Biochemist: The target is a PqqD family peptide modification chaperone from an unclassified Sphingomonas, possibly just one domain of it: MVLGPDSCISRNGDILHSAIGDETVMMSVAAGEFYDLDPVAGRIWQLLEVPGTVAQLRDRLCAEFEVDPATCEADVLLFLGELQALDLVRVVAS

The starting binder is a nanobody, numbered sequentially along its chain: DVQLVESGGGLVQAGGSLRVSCAASGRTLRLSAMGWFRQAPGKEREFVAAIIWSYGYTYYADSVKGRFTISRDSAKNTVYLQMNSLKPEDTAVYYCAARPIGRLPLGLGPEYFAYWGQGTQVTVSS

This is the structural model for those sequences.
């Protein structure tokens, strides 16, 4: 599914996660896989403790990391699309 | 835990075409992108092309745009680089590379790629 700025994203509640140093490790028991997130990607995961739109995530990240909004949005969209393809996050009704 | 194997290199005359391929095996669900770099003798390794695995978006170095095409076969975990209108300056070892998910910002420099193949020689004669 193609995500847009208004897409509301939530974590898949079956995914286990833990902080190790400044990185986040996620584990999907269903897929038998684990994934490593660097600090910026991990921050997106932290912000999804509550569901949020791509635009809301972009705005929070731009404020925290002082990055260009268009570049930030493009990165967030592509990253969340990758997580959605792996069933680590889901699109929900807003 | 991801292995990359290139094939299809060889000798070709200028103006000719060649296709190289890269098969990925192992923990391939952890990949964000696959692509190609090349290194000519005495030069630094340079980006050639990449494809974002989940979306199929493609990116090319300016020096190869319009001549090279990257594509994928998701069922085989394989990417291809179709090289047309080859020039002697395209002579290099071509390396397959793969980028893991979970790294931001999204970049296509060699430092963002964790997995590398052994390389396949492409030689373009004049």
């Amino acid at each position: 599914m193609v995500l847009g700025p208004d897409s509301c994203i939530s974590r898949n509640g079956d995914i286990l996660h833990s902080a190790i140093g400044d990185e986040t490790v996620m584990m999907s028991v269903a897929a038998g896989e684990f994934y490593d997130l660097d600090p910026v990607a991990g921050r997106i995961w932290q912000l999804l403790e509550v569901p949020g739109t791509v635009a809301q995530l972009r705005d929070r990240l731009c404020a925290e990391f002082e990055v260009d909004p268009a570049t930030c949005e493009a990165d967030v969209l592509l990253f969340l699309g990758e997580l959605q393809a792996l069933d680590l996050v889901r699109v929900v009704a807003s | 835990d991801v292995q990359l194997v290139e094939s299809g290199g060889g000798l070709v005359q200028a103006g000719g075409s060649l296709r190289v391929s890269c098969a990925a095996s192992g923990r391939t669900l952890r990949l964000s992108a696959m692509g190609w770099f090349r290194q000519a003798p005495g030069k630094e390794r340079e980006f050639v092309a990449a494809i974002i695995w989940s979306y199929g978006y493609t990116y090319y170095a300016d020096s190869v745009k319009g001549r090279f095409t990257i594509s994928r076969d998701s069922a085989k975990n394989t990417v291809y680089l179709q090289m047309n209108s080859l020039k002697p300056e395209d002579t290099a070892v071509y390396y397959c590379a793969a980028r893991p998910i979970g790294r931001l910002p999204l970049g296509l420099g060699p430092e963002y790629f964790a997995y590398w193949g052994q390389g396949t020689q492409v030689t373009v004669s004049s």

How does it sit?

Structural biologist: Its CDR3 runs from the target's Tyr35 and Asp38 to a helical surface that includes Val40, Ala41, Asp75, Leu78 and Phe79. CDR2 rests around the target's Leu78, while CDR1 reaches Glu33 through Asp36, and Glu82. These structures and every change in binding are computed, with no measurement to confirm them.

Biochemist: Take serine in place of Ile52, alanine in place of Gly102 and leucine in place of Arg103. Ile52 packs on the target's Leu78, Gly102 hydrogen-bonds backbone to backbone with its Asp38, and Arg103 leans on that aspartate. How would binding shift?

Structural biologist: It would likely weaken greatly, with no reliable pose. Lost packing or a crowded backbone could be responsible, but the mutations can't be separated.

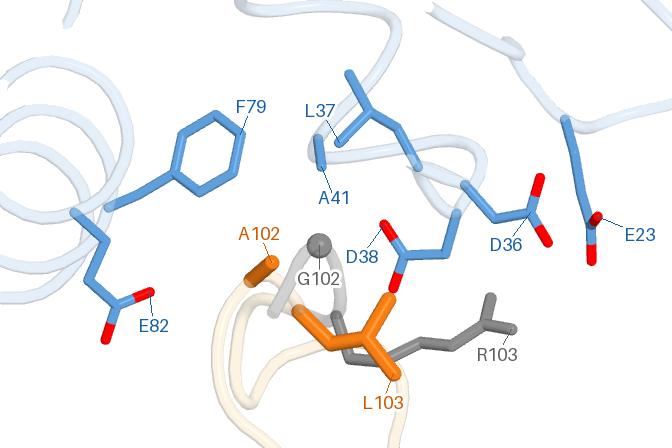
Leucine in place of Arg103 and alanine in place of Gly102 near the target's Asp36, Leu37 and Asp38, with old side chains gray, new ones orange and target residues blue. These views use one predicted model apiece and draw its polar contacts as dashes; some don't hold up in repeat predictions, and the text doesn't count them.

Biochemist: The binder's Leu104 nestles against the target's Val40, Ala41 and Phe79, its backbone bonded to Asp38. Is tryptophan in place of Leu104 bad news?

Structural biologist: Yes, predicted binding suffers. The ring additionally reaches the target's Ile44, Asp75 and Val76, but the binder's Ser32 and Leu106 lose their hydrogen bonds. The extra bulk may disturb the fit elsewhere.

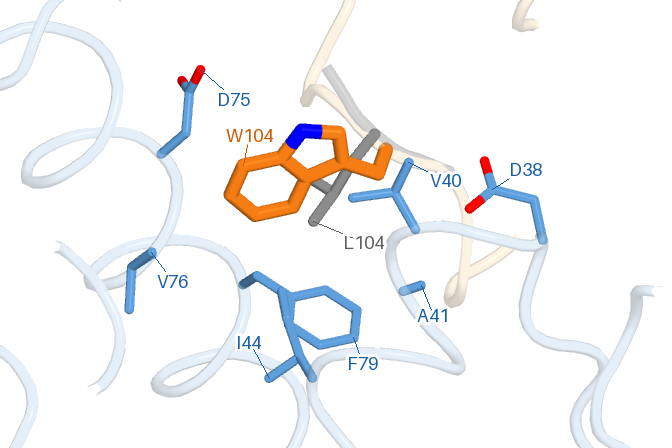
Tryptophan in place of Leu104, among the target's Val40, Ile44, Val76 and Phe79.

Biochemist: Which way would tyrosine in place of Gly102 move binding, given that glycine's backbone bond to the target's Asp38?

Structural biologist: Sharply downward in the prediction, with no dependable placement. Glycine has no side chain, which probably lets the backbones approach more closely than tyrosine allows.

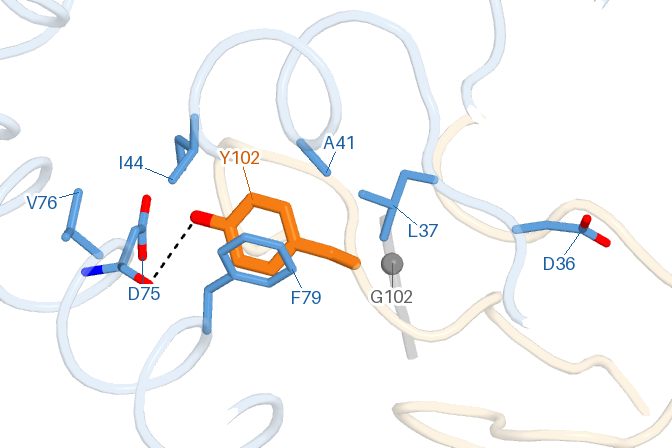
Tyrosine in place of Gly102, near the target's Asp36, Leu37 and Ala41.

Biochemist: Next are arginine in place of Ser32, leucine in place of Tyr55 and histidine in place of Arg103. Ser32 hydrogen-bonds to the target's Glu82, Tyr55 lies on Leu78 and Gly81 and bonds to Leu77's backbone, and Arg103 touches Asp38. Can this mutant out-bind the incumbent, our best design so far?

Structural biologist: No, it is predicted to fall far short, and its position is uncertain. Leucine can't supply tyrosine's hydroxyl and arginine may crowd serine's spot, though neither is tested alone.

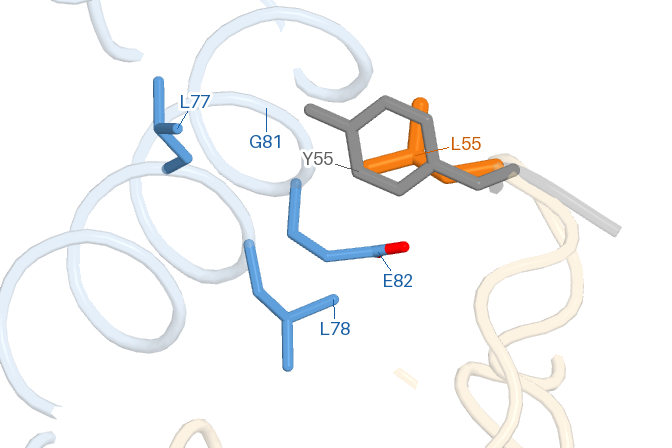
Leucine in place of Tyr55, beside the target's Leu77, Leu78 and Gly81.

Biochemist: The binder's Leu106 contacts the target's Asp75 and Leu78, with a backbone hydrogen bond to Asp75. Would proline in place of Leu106 disrupt binding?

Structural biologist: Yes, severely in the model, leaving no trustworthy complex. Proline has no backbone NH to offer the aspartate and restricts the loop's shape; either could explain it.

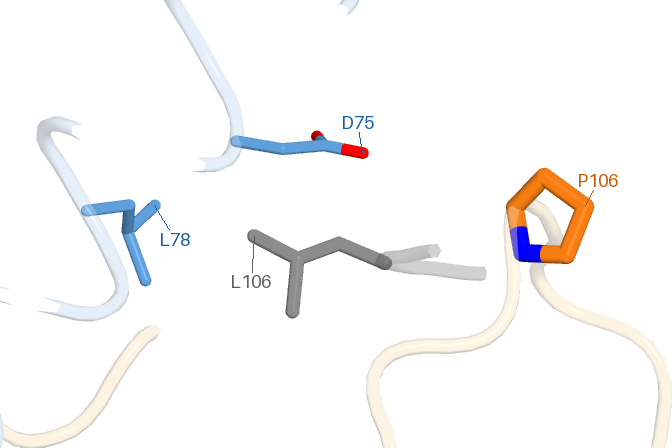
Proline in place of Leu106, overlaid on the earlier pose by the target's Asp75 and Leu78.

Biochemist: How would binding shift with asparagine in place of Ser32, which hydrogen-bonds to the target's Glu82?

Structural biologist: It would probably weaken a great deal; no convincing pose emerges. Asparagine can donate hydrogen bonds too, so its greater size may be the problem.

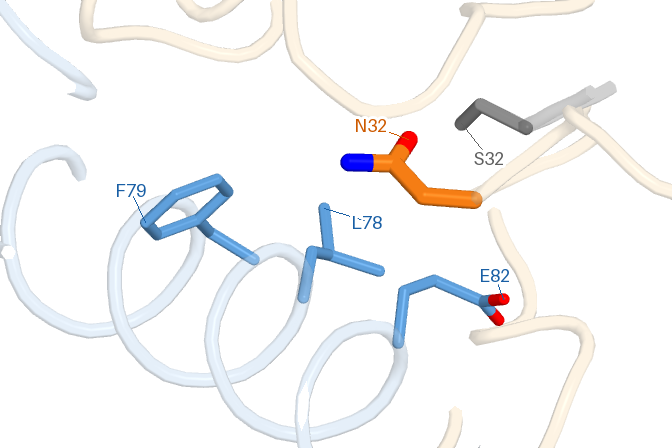
Asparagine in place of Ser32, near the target's Leu78, Phe79 and Glu82.

Biochemist: Consider glutamine in place of Leu29, phenylalanine in place of Tyr55 and phenylalanine in place of Tyr57. Leu29 rests on the target's Glu33, Tyr55 meets Leu77, Leu78 and Gly81, and Tyr57 grazes Leu78. Is that bad news?

Structural biologist: Yes, predicted binding suffers badly, and the nanobody can't be placed with confidence. Removing the hydroxyl that bonds to the target's Leu77 is one possible cause among several.

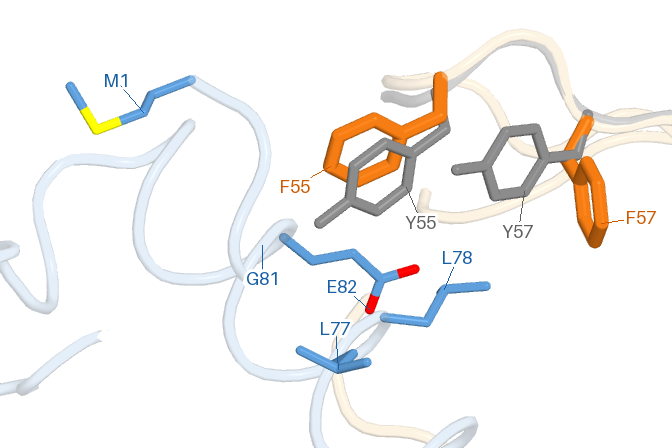
Phenylalanine in place of both Tyr55 and Tyr57, overlaid on the earlier pose near the target's Leu77, Leu78 and Gly81.

Biochemist: Now phenylalanine in place of Arg27, methionine in place of Gly102 and tyrosine in place of Leu104. Arg27 forms a salt bridge with the target's Glu33 and touches Phe34, the other two bond to Asp38, and Leu104 also meets Val40, Ala41 and Phe79. Which way does binding go?

Structural biologist: Far downward, the model suggests, with no settled pose. A charge pair disappears and CDR3 gains bulk, so the blame may be shared.

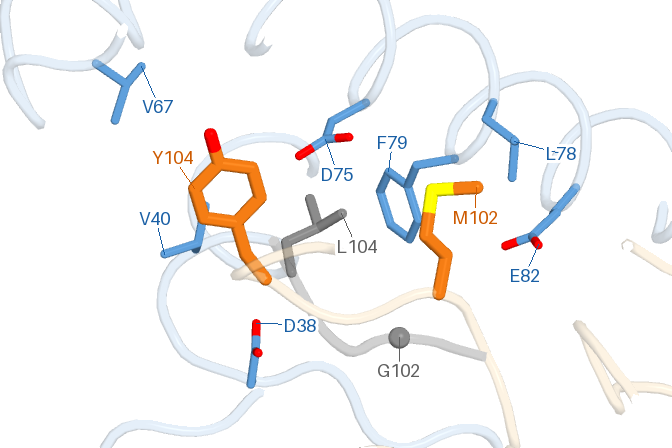
Tyrosine in place of Leu104 and methionine in place of Gly102, overlaid on the earlier pose near the target's Asp38, Val40 and Phe79.

Biochemist: What about phenylalanine in place of Leu29, serine in place of Arg30 and alanine in place of Gly102? Leu29 touches the target's Glu33, Arg30 lies along Phe34 and Tyr35 and pairs with Asp36, and Gly102 bonds to Asp38. Can this beat the incumbent?

Structural biologist: No, it is expected to trail far behind, without a credible pose. Serine can't keep the salt bridge, and even alanine might crowd the glycine's site, but neither effect is isolated.

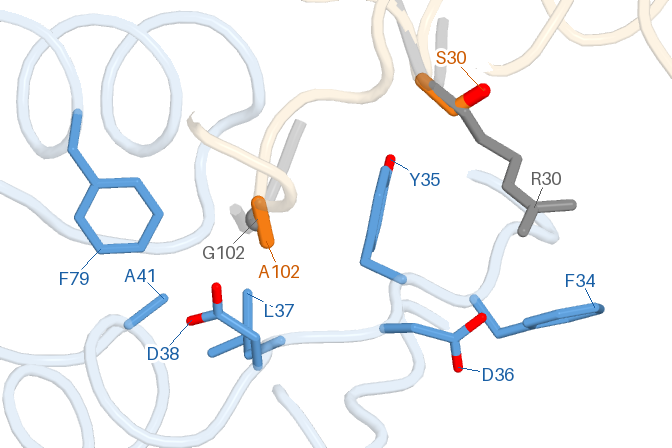
Alanine in place of Gly102 and serine in place of Arg30, overlaid on the earlier pose along the target's Phe34 through Asp38.

Biochemist: Would serine in place of Leu29, asparagine in place of Arg103 and tyrosine in place of Leu106 disrupt binding? The old residues contact the target's Glu33, Asp38, and Asp75 with Leu78, respectively.

Structural biologist: Yes, modelled binding is heavily disrupted. With no reliable pose, there are no contacts to show which mutation is responsible.

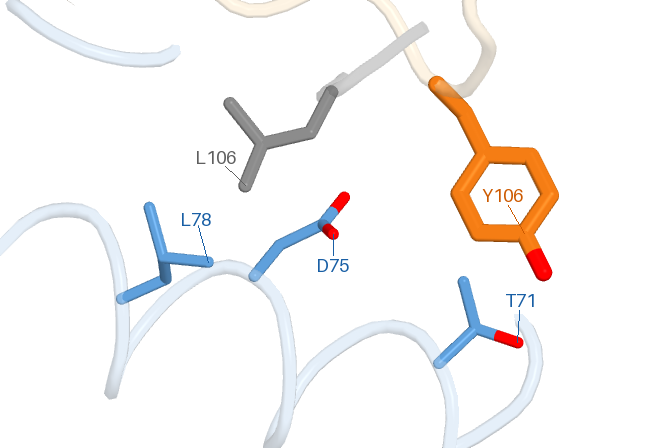
Tyrosine in place of Leu106, overlaid on the earlier pose near the target's Thr71, Asp75 and Leu78.

Biochemist: How would binding shift with only tyrosine in place of Leu106, the leucine against the target's Asp75 and Leu78?

Structural biologist: It would probably strengthen, so this becomes the incumbent. Tyrosine keeps the old contacts, extends onto the target's Phe79 and Glu82, and hydrogen-bonds to Glu82 and Phe79's backbone. A ring with a polar tip seems suited to this partly greasy, partly acidic surface. That suggests the previous mutant's trouble involves the mutations at 29 or 103.

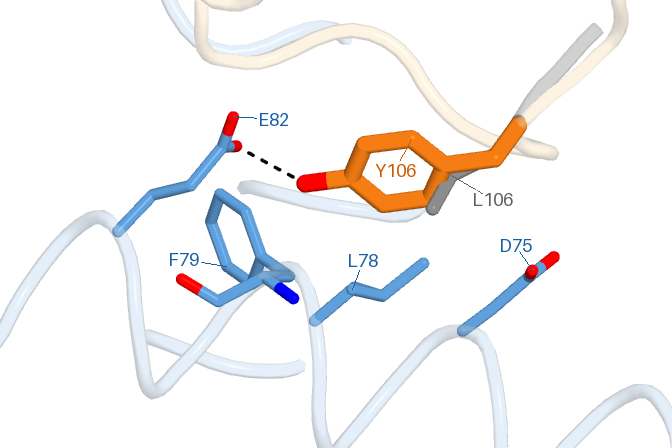
Tyrosine in place of Leu106, with the target's Asp75, Leu78, Phe79 and Glu82.

Biochemist: On that incumbent, take valine in place of Ser54, serine in place of Tyr57 and tryptophan in place of Leu104. Ser54 touches the target's Glu82, Tyr57 now packs on Leu78, and Leu104 holds Asp38, Val40, Ala41 and Phe79. Bad news?

Structural biologist: Yes, computed binding drops. Valine adds the target's Ala85 and tryptophan reaches as far as Leu61, but serine lets go of Leu78. The binder's Arg103 also leaves the target's Asp38, and Tyr106 loses its bond to Phe79. Those losses may outweigh the gains.

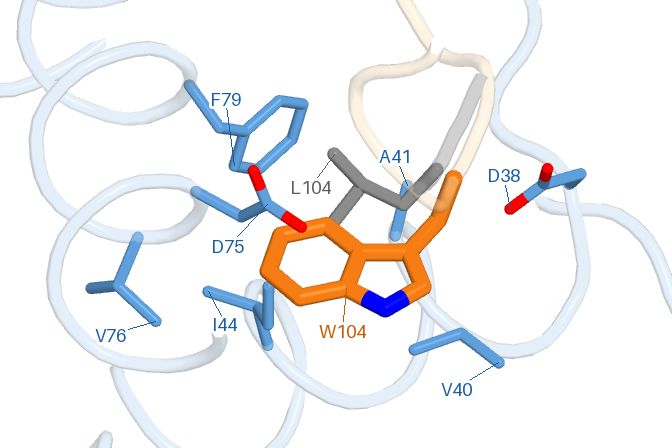
Tryptophan in place of Leu104, surrounded by the target's Val40, Ile44, Val76 and Phe79.

Biochemist: In what direction would phenylalanine in place of Ser54, valine in place of Leu104 and leucine in place of Tyr106 move binding? Ser54 meets the target's Glu82, Leu104 occupies the pocket by Val40 and Phe79, and Tyr106 spans Asp75 to Glu82.

Structural biologist: Steeply downward, by prediction, and the pose is unresolved. This undoes the favorable tyrosine, while valine may underfill the pocket and phenylalanine may crowd Glu82.

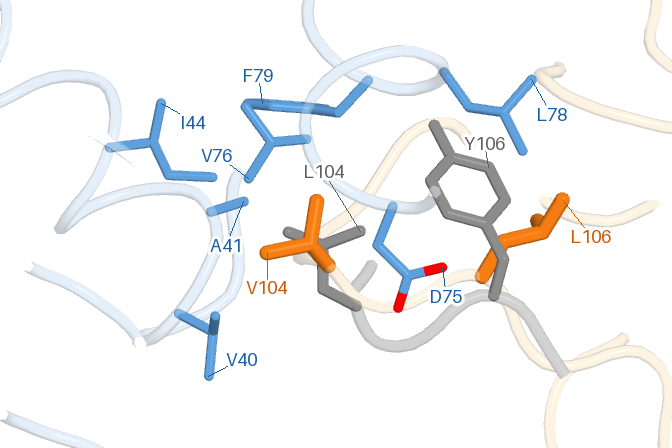
Valine in place of Leu104 and leucine in place of Tyr106, overlaid on the earlier pose near the target's Val40, Leu78 and Phe79.

Biochemist: Can phenylalanine in place of Leu104, which sits against the target's Val40, Ala41 and Phe79, out-bind the incumbent?

Structural biologist: No, it falls short in the model. The ring adds the target's Ile44, Asp75 and Val76, but the binder's Tyr106 loses its packing on Asp75 and its bond to Phe79. The pocket apparently admits a ring at some cost to the neighboring loop.

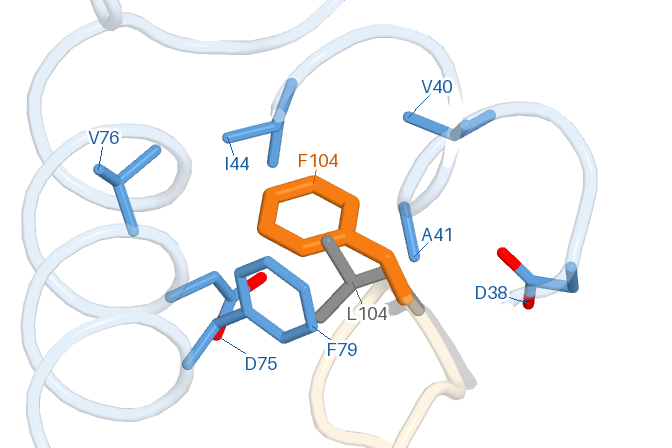
Phenylalanine in place of Leu104, among the target's Val40, Ile44, Asp75 and Phe79.

Biochemist: Take leucine in place of Arg30, asparagine in place of Ile52 and tyrosine in place of Gly102. Here Arg30 pairs with the target's Glu33, Ile52 just brushes Glu82, and Gly102 bonds to Asp38. Is binding disrupted?

Structural biologist: Yes, drastically in the prediction, with no secure placement. Tyrosine at 102 is very damaging alone in the starting design, so it could suffice here.

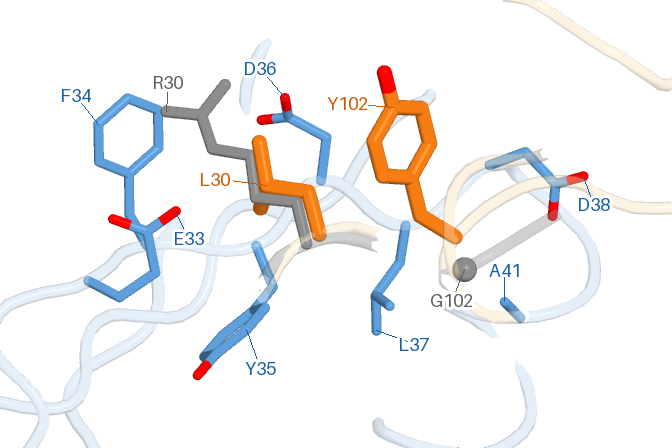
Tyrosine in place of Gly102 and leucine in place of Arg30, overlaid on the earlier pose along the target's Glu33 through Asp38.

Biochemist: How would binding shift with glutamate in place of Ile101, lysine in place of Gly102 and leucine in place of Pro105? Ile101 packs on the target's Tyr35 and Glu82, Gly102 bonds to Asp38, and Pro105 skims Asp75.

Structural biologist: It would likely weaken a lot, and no pose is persuasive. Glutamate may repel Glu82, lysine may crowd the backbone pairing, and losing proline may loosen the loop.

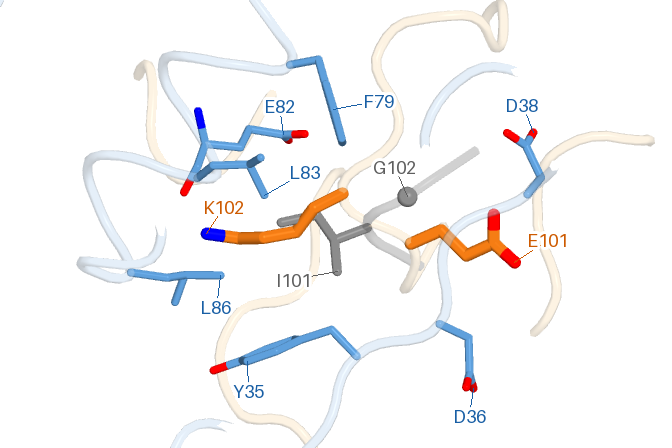
Lysine in place of Gly102 and glutamate in place of Ile101, overlaid on the earlier pose near the target's Tyr35, Asp38 and Glu82.

Biochemist: Now valine in place of Ser54, tryptophan in place of Leu104 and glycine in place of Tyr112. Ser54 touches the target's Glu82, Leu104 meets Asp38, Val40, Ala41 and Phe79, and Tyr112 has no lasting target contact. Is that bad news?

Structural biologist: No, predicted binding rises, making this the incumbent. Valine adds the target's Ala85, while tryptophan keeps leucine's contacts, adds Ile44, Leu61, Asp75 and Val76, and hydrogen-bonds to Asp75. The binder's Arg27, Tyr57 and Arg103 each lose an interaction. The earlier mutant with this valine and tryptophan had Ser57 and Tyr112, so those positions apparently matter. Gly112 stays off the target and might let the loop adjust, but the contacts don't explain the difference.

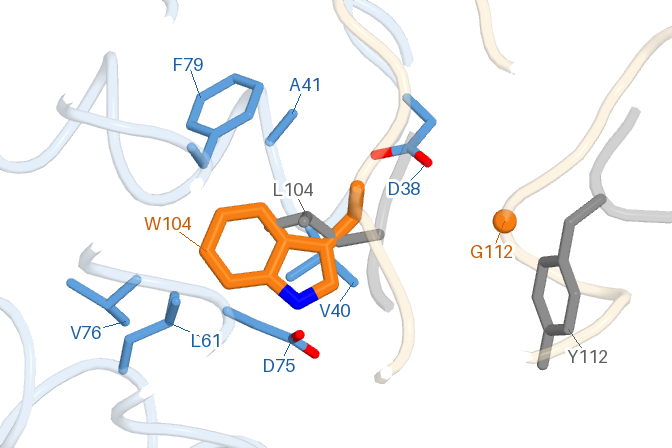
Tryptophan in place of Leu104 and glycine in place of Tyr112, with the target's Val40, Leu61, Asp75 and Phe79.

Biochemist: Which design is best overall?

Structural biologist: That one, with Val54, Trp104, Tyr106 and Gly112. It is predicted to bind better than the start, with a confidently modelled interface: DVQLVESGGGLVQAGGSLRVSCAASGRTLRLSAMGWFRQAPGKEREFVAAIIWVYGYTYYADSVKGRFTISRDSAKNTVYLQMNSLKPEDTAVYYCAARPIGRWPYGLGPEGFAYWGQGTQVTVSS

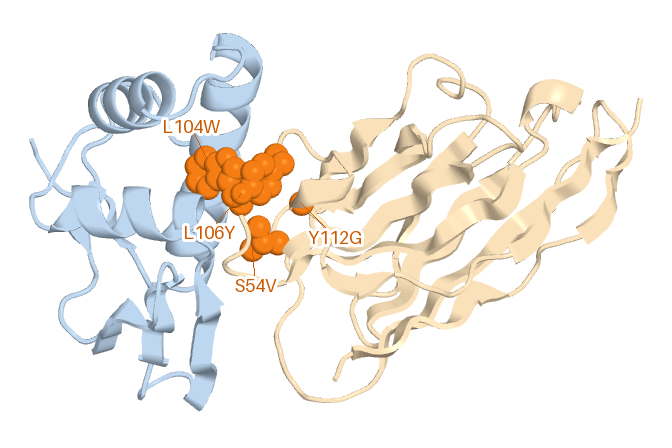
The whole final complex, with the target pale blue, the binder pale orange and side chains that differ from the start as orange spheres.

Biochemist: So what does this target want from a binder?

Structural biologist: The predictions favor a CDR3 whose backbone bonds to the target's Asp38, through binder positions 102 and 104, and Asp75, through 106 and 107. They favor glycine at 102 and a hydrophobic side chain at 104 in the pocket by the target's Val40, Ile44 and Phe79: leucine, or tryptophan in suitable company. Tyrosine at 106 is the only mutation that helps alone, although in the final model it packs on the target's Val40 while the binder's Pro105 covers Leu78 and Phe79.

Around that core, the binder's hydrophobic Ile101 meets the target's Tyr35 and Leu86, and its positive Arg99 pairs with Glu82. Its Ile52, Val54 and Tyr55 cover the helix from Leu78 to Ala85, with Tyr55 bonding to Gly81's backbone.

The predictions argue against replacing the binder's Gly102, putting proline at 106, enlarging Ser32, or adding a ring at 104 with no other change.